Trying replacements in a nanobody against a MazG domain

The target is the NTP pyrophosphohydrolase MazG putative catalytic core domain-containing protein from Myxococcota.

Target sequence: MKASVIRKLAKEHTLEELEAGAESIAENETDTLGVEGDDLGEKLTHVMLAIRIVSRMNAGEDLKDAFRAEMSAVREILENE

Starting nanobody, numbered sequentially along the chain: QVQLQESGGGSVQAGGSLTLSCAASGYTYSLLNIGWFRQAPGKENEGVAAIYLTIGLTTYADSVKGRFTISRDNAKDTVYLRMNSLKPEDTAIYYCASRRLGARSLSEYDYWGQGTQVTVSS

Predicted structure:
């Protein structure tokens, strides 16, 4: 899981685009967004975290704060792998 | 850590209904989805339904489409499987399971409940 990939997705896409991309991976095993990742599971994780960031931004947070909050929330998962 | 606890299993007549619950506890912010699997005697586990927590997407096995509905209560970290028009072939142990963010496979689940028995009599 790469923080830079997640931030790029959140900058470059709308919530609707990210949701459609996540649905395509989850339902059809197809990556329509060209997401960086070693496998579909990592791609889906990148997109889902980008969705969480954009959702925070749509609710009024700026990108820096939204990104930091979501990366902080998943840091323990990354450290225990 | 995340823990999953199923409830709502039991015995019903064919054509009847049951609702299963899966209560998630622990660091549930780390979860990608919550889903249901079932295992009948002498068979492998099969996926039944799943709900993706971030986007609300639901998926179903073909054998249960139109009869089962998966839903969630965001406030309680609880997922429900409403099972209608039950058939004897739905008899199984039903397991709640979850994939975490960062999982490498679409098919491998990280957390499992202990299971609840559903028995459908003809």
């Amino acid at each position: 899981m790469k923080a830079s990939v997640i931030r790029k997705l959140a900058k470059e896409h709308t919530l609707e685009e990210l949701e459609a991309g996540a649905e395509s991976i989850a339902e059809n095993e197809t990556d329509t967004l060209g997401v960086e990742g070693d496998d579909l599971g990592e791609k889906l994780t990148h997109v889902m975290l980008a969705i969480r960031i954009v959702s925070r931004m749509n609710a009024g947070e700026d990108l820096k704060d939204a990104f930091r909050a979501e990366m902080s929330a998943v840091r323990e998962i990354l450290e225990n792998e | 850590q995340v823990q999953l606890q199923e409830s709502g299993g039991g015995s019903v007549q064919a054509g009847g209904s049951l609702t299963l619950s899966c209560a998630a506890s622990g660091y549930t912010y780390s979860l990608l989805n919550i889903g249901w699997f079932r295992q009948a005697p002498g068979k492998e586990n099969e996926g039944v339904a799943a709900i993706y927590l971030t986007i609300g997407l639901t998926t179903y096995a073909d054998s249960v489409k139109g009869r089962f509905t998966i839903s969630r209560d965001n406030a309680k970290d609880t997922v429900y499987l409403r099972m209608n028009s039950l058939k004897p072939e739905d008899t199984a142990i039903y397991y709640c399971a979850s994939r975490r963010l960062g999982a490498r496979s679409l098919s491998e689940y990280d957390y499992w409940g202990q299971g609840t028995q559903v028995t459908v009599s003809s």

All structures and binding effects here are computed, and none has been tested by experiment.

Q: What does R104P do in the binder's CDR3 loop?

A: The variant ranks far worse. Arg104 forms a salt bridge with target Asp38, and with proline the model cannot place the binder reliably. Losing the charge and constraining the backbone could both contribute.

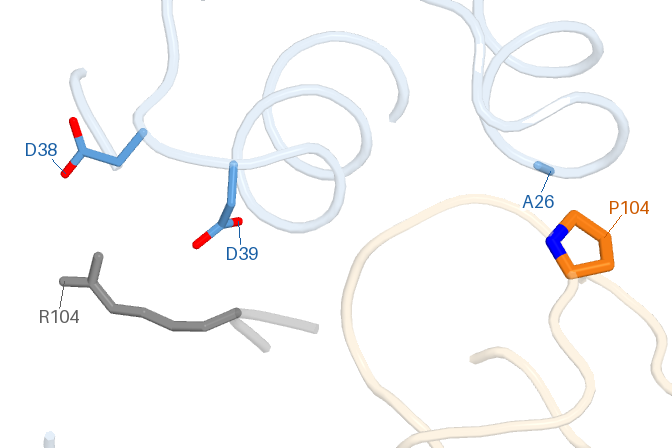
R104P on the earlier pose near target Asp38 and Asp39, with the old side chain gray, the new one orange and target residues blue. The close-ups each come from a single predicted structure, whose polar contacts are dashed; the description keeps to bonds found in a majority of the models.

Q: How do T54I and T58A fare in CDR2?

A: The pair ranks better and becomes the working design. Ile54 meets the same target residues as threonine, Met48, Ile51 and Arg52, and its greasier side chain may suit that largely nonpolar patch. Position 58 only grazes target Glu27 either way. Neither replacement can be credited alone.

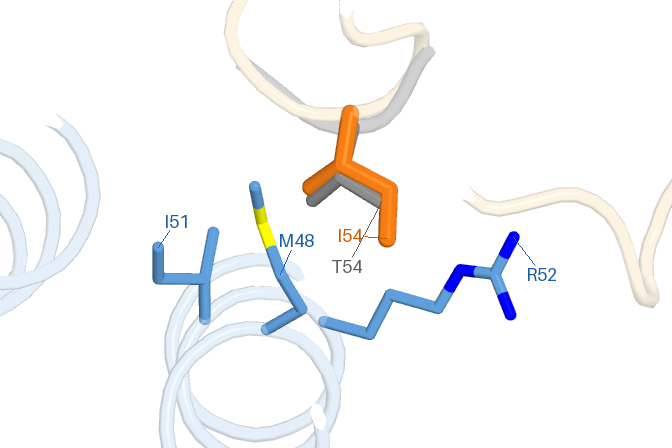
T54I beside target Met48, Ile51 and Arg52.

Q: What about I54L with L106D in CDR3?

A: This comes out far behind in the prediction. Leu54 keeps only target Met48. Asp106 gives up leucine's contacts with target Ile25, Glu29 and Leu40, and the Arg104 salt bridge goes too. A negative charge plausibly suits neither those hydrophobic residues nor the glutamate.

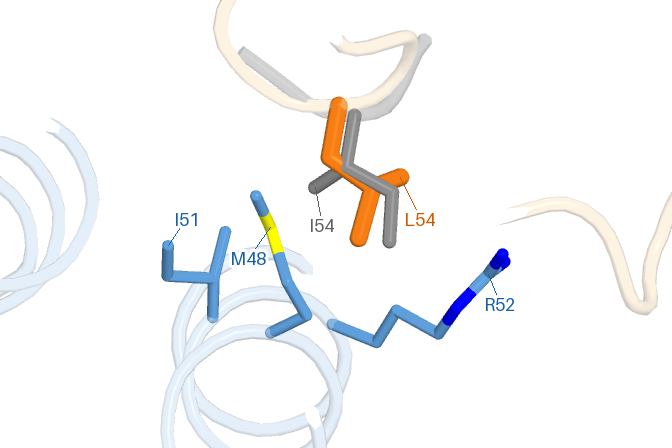
I54L beside target Met48, Ile51 and Arg52.

Q: And I54L with A58T and, in CDR3, R100K?

A: It is predicted to bind better, and all three carry forward. Leu54 trades target Ile51 for Leu49, keeps Met48 and Arg52, and adds a backbone hydrogen bond to Arg52, which binder Tyr29 releases. Thr58 restores the starting residue, and Lys100 preserves arginine's salt bridge with target Glu81. Since leucine is acceptable here, Asp106 is the likelier culprit in the previous variant.

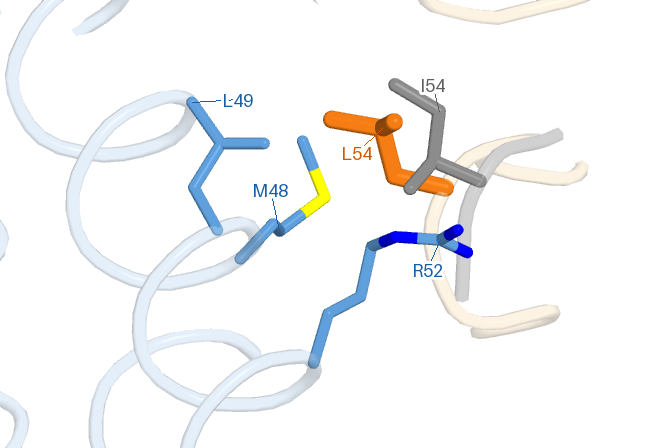
I54L with target Met48, Leu49 and Arg52, the old binder laid onto the new pose.

Q: What happens with R104P in this background?

A: It ranks worse. Arg104 now rests against target Asp39 and makes a backbone-to-backbone hydrogen bond with target Gly41. Proline keeps the bond but loses Asp39, and binder Leu32 leaves target Met48. Arginine's long, positive side chain seems to suit this acidic stretch.

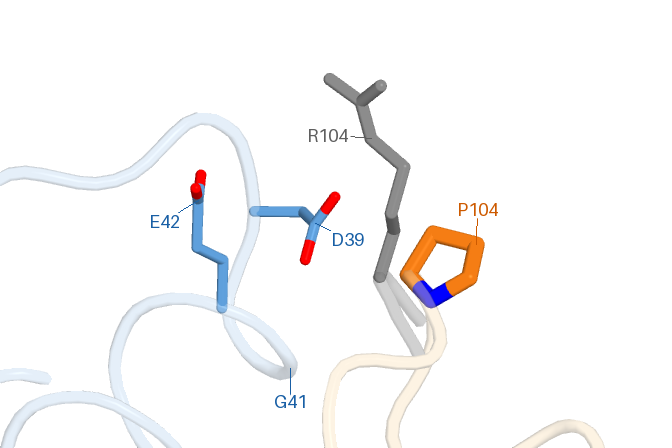
R104P beside target Asp39, Gly41 and Glu42.

Q: Does L31I in CDR1 matter?

A: The variant comes out ahead and is the new working design. Neither side chain holds a steady target contact, so the effect is probably indirect. Binder Leu101 gains contacts with target Thr45 and Ile77, and binder Gly102 gains a backbone hydrogen bond to that threonine.

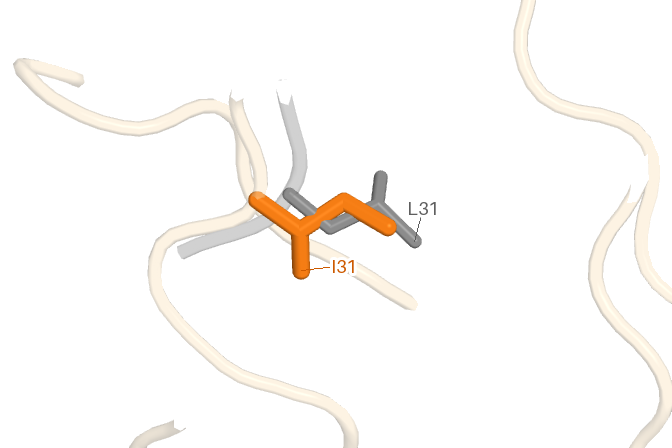
L31I, with no target residue close enough to draw.

Q: How about L54Q, R104Y and S105Q together?

A: By the model, this variant is far less likely to bind, and no dependable pose emerges. Leu54's nonpolar contacts and Arg104's charge are both at stake, whereas Ser105 only brushes target Gly41. The individual effects cannot be separated.

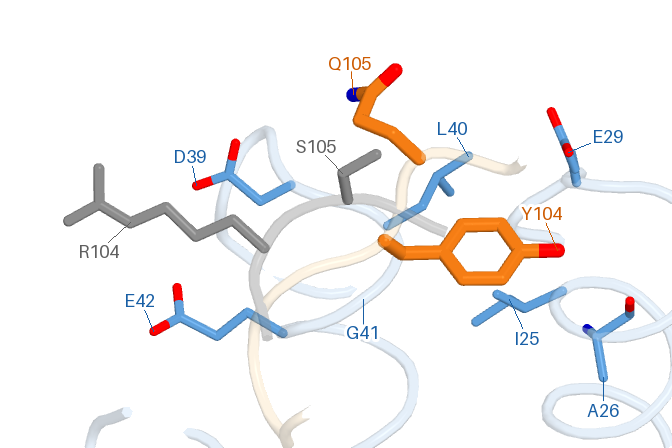
R104Y and S105Q on the earlier pose, near target Asp39, Gly41 and Glu42.

Q: What comes of L54T, R99I and R104P?

A: They rank far worse, and the pose shifts. Thr54 touches target Met48 and Ile51 and hydrogen-bonds to Arg52, but misses Leu49. Pro104 retains its predecessor's target partners, Asp39 and Gly41, while position 99 has no steady contact before or after. Proline has already cost ground alone, so threonine may be only part of the problem.

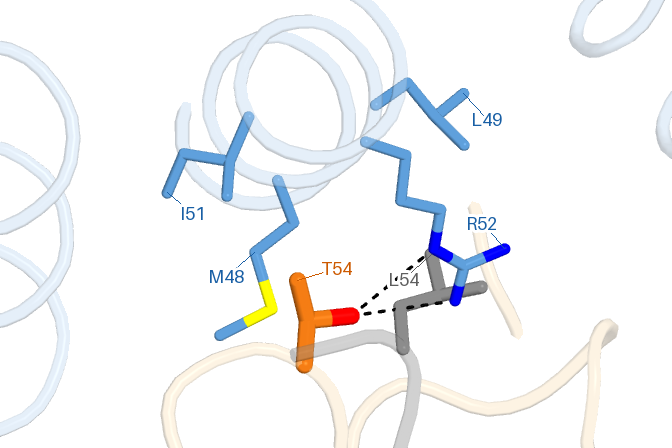
L54T among target Met48, Leu49, Ile51 and Arg52.

Q: What do G102S and L106K do to CDR3?

A: Predicted binding is far worse, with no reliable placement. Gly102's backbone bonds to target Thr45, and Leu106 lies against target Ile25, Leu40 and Gly41. Serine may crowd the loop, while lysine brings charge to a hydrophobic spot.

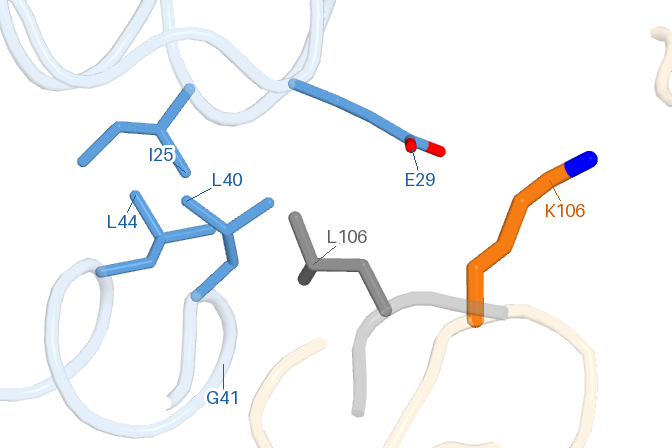
L106K on the earlier pose, near target Ile25, Leu40 and Gly41.

Q: What about L54I on its own?

A: It ranks far worse. Isoleucine swaps target Leu49 for Ile51 and loses the backbone hydrogen bond to Arg52, which binder Tyr29 takes up again. Binder Ala103 also loses its backbone bond with target Glu42. Isoleucine is part of an earlier gain over threonine, but leucine, branching farther from the backbone, apparently fits better here.

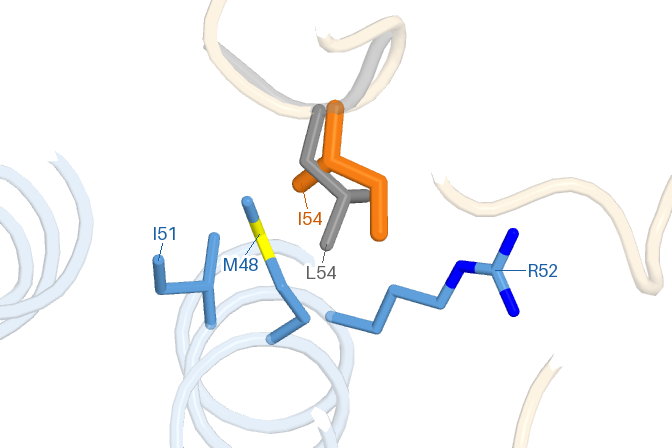
L54I with target Met48, Ile51 and Arg52, the old binder laid onto the new pose.

Q: And L54V?

A: Valine comes out far behind in the prediction. It reaches only target Met48 and Ile51, the pose moves, and neighboring binder Ile55 loses both of those partners. Being hydrophobic is evidently not enough at position 54.

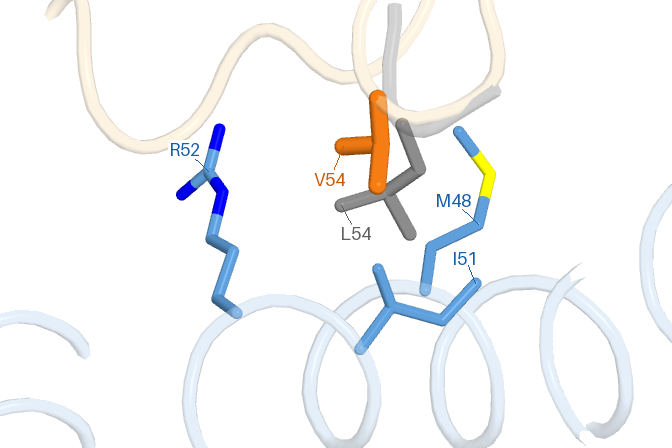
L54V with target Met48, Ile51 and Arg52, the old binder laid onto the new pose.

Q: What is the effect of Y52F in CDR2?

A: The variant ranks far worse. Phenylalanine lacks only the hydroxyl and keeps tyrosine's contacts with target Ala26, Leu44 and Met48, so local packing does not explain the drop. Binder Leu101 and Gly102 both lose target Thr45, hinting that the hydroxyl helps position CDR3.

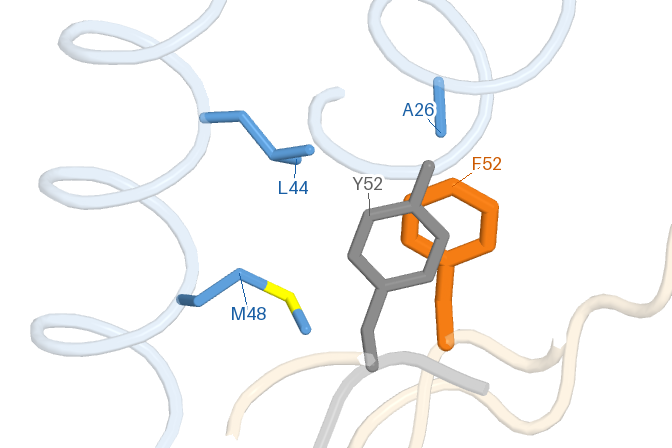
Y52F beside target Ala26, Leu44 and Met48.

Q: How do I55L, L101Y and L106Y fare?

A: The trio is predicted to bind far worse, and the model finds no trustworthy pose. All three alter packing sites: Ile55 against target Met48 and Ile51, Leu101 against Thr45 and Ile77, and Leu106 against Ile25, Leu40 and Gly41. The tyrosines may be too bulky, though no replacement is isolated.

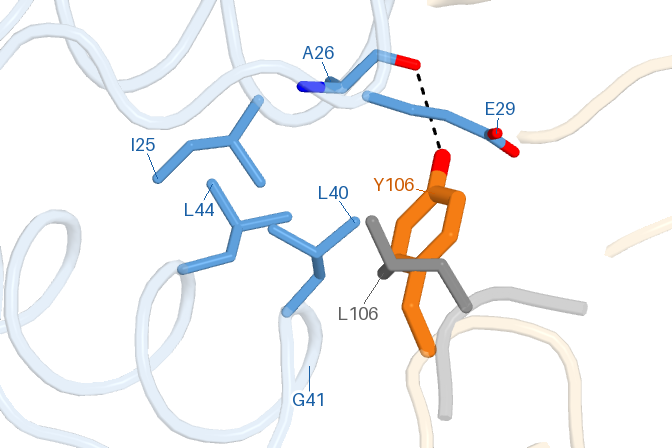
L106Y near target Ile25, Leu40 and Gly41.

Q: What about L54F with I55V?

A: This ranks far worse. Phe54 keeps target Met48, Leu49 and Arg52 but not the backbone hydrogen bond, and the shorter Val55 holds target Ile51 while losing Met48. Reaching Leu49 does not by itself secure a good outcome.

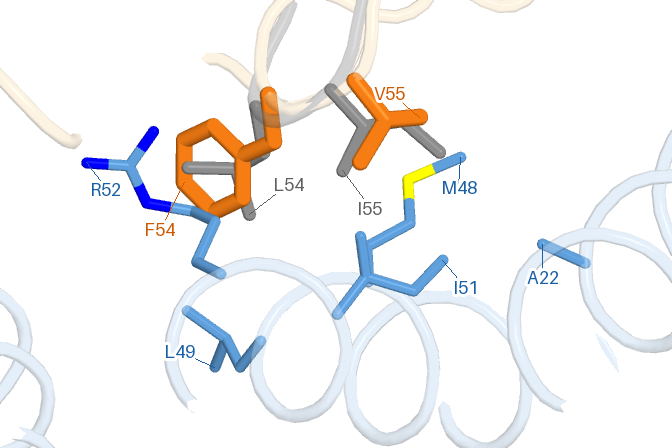
L54F and I55V among target Met48, Leu49, Ile51 and Arg52.

Q: And I55V with G102L and A103L?

A: The model rates binding far less likely. Val55 keeps both of isoleucine's partners this time. Leu102 touches target Met1 in place of bonding to Thr45, Leu103 loses alanine's backbone bond with target Glu42, and binder Arg104 loses its bond with target Gly41. Larger side chains probably keep the loop's backbone from settling against the target.

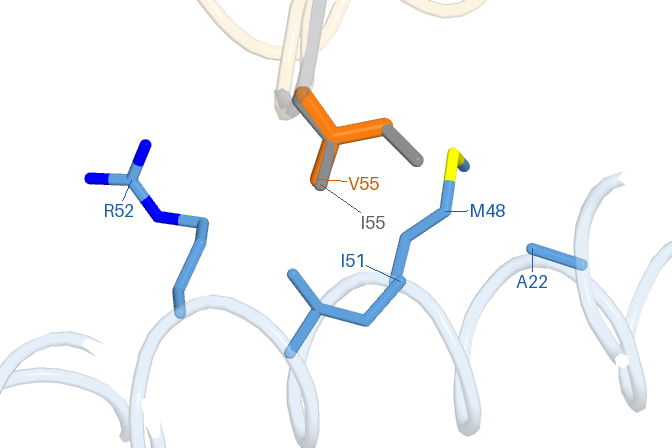
I55V beside target Met48, Ile51 and Arg52.

Q: What does L101I change?

A: It ranks about the same, and the working design keeps leucine. Isoleucine retains target Ile77 and exchanges Thr45 for Leu78. The backbone bonds from binder Gly102 and Ala103 disappear, perhaps offset by new CDR1 contacts with target Asn80 and Glu81.

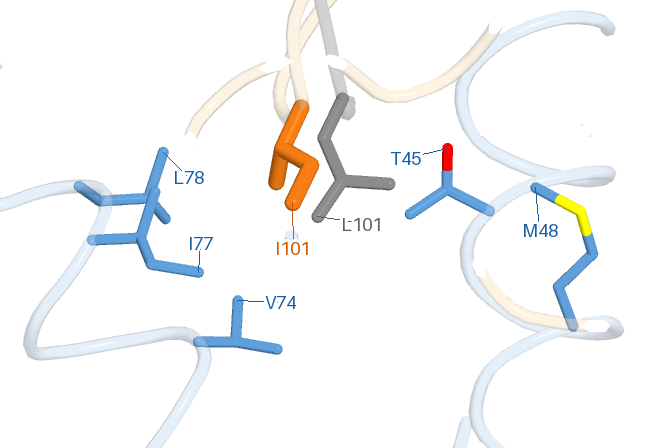
L101I near target Thr45, Ile77 and Leu78.

Q: How does R104Q do?

A: It comes out far behind in the prediction. Glutamine merely skims target Asp39, Gly41 and Glu42, without arginine's packing or backbone bond. A shorter, neutral side chain seems a poor match for this acidic region.

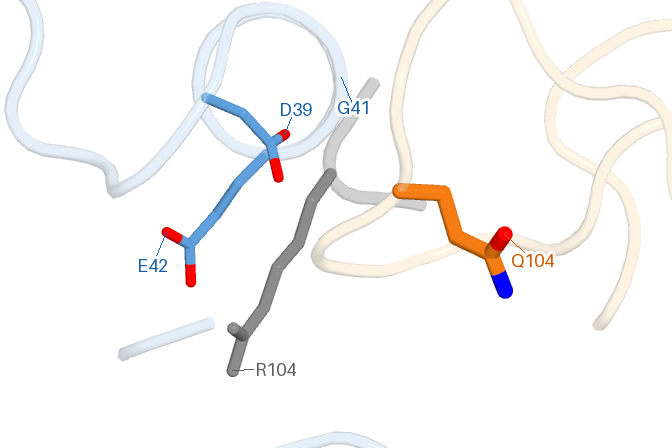
R104Q beside target Asp39, Gly41 and Glu42.

The best design overall carries L31I, T54L and R100K. It ranks far better than the start, with a confidently predicted interface.

Final sequence: QVQLQESGGGSVQAGGSLTLSCAASGYTYSILNIGWFRQAPGKENEGVAAIYLLIGLTTYADSVKGRFTISRDNAKDTVYLRMNSLKPEDTAIYYCASRKLGARSLSEYDYWGQGTQVTVSS

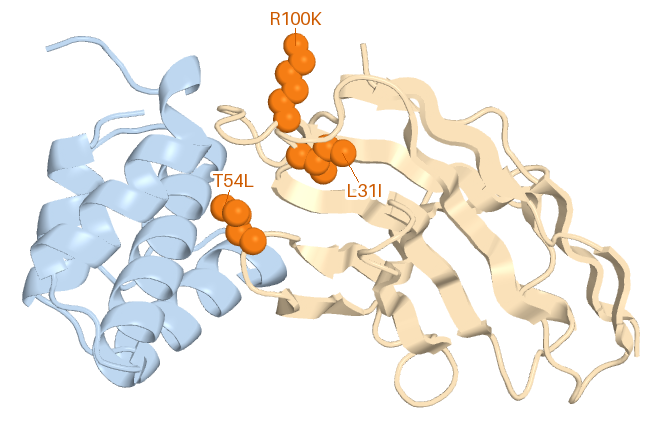
The final complex, target pale blue and binder pale orange, with side chains that differ from the start as orange spheres.

The predictions favor hydrophobic cover around target Met48, supplied by binder Leu32, Tyr52, Leu54 and Ile55. Shape matters: position 54 prefers leucine to isoleucine or valine, and position 52 prefers tyrosine to phenylalanine. Binder Leu57 and Thr59 extend the interface to target Glu23, Ala26 and Glu27, while Ile31 appears to help indirectly.

In CDR3, the predictions favor leucine or isoleucine at 101 against target Ile77, arginine at 104 beside target Asp39, and leucine at 106 against target Ile25 and Leu40. Small residues at 102 and 103 seem to let the backbone bond to target Thr45 and Glu42. They argue against proline or glutamine at 104 and, less firmly because these come only in combinations, against added bulk at 102 and 103 or a charged or aromatic residue at 106.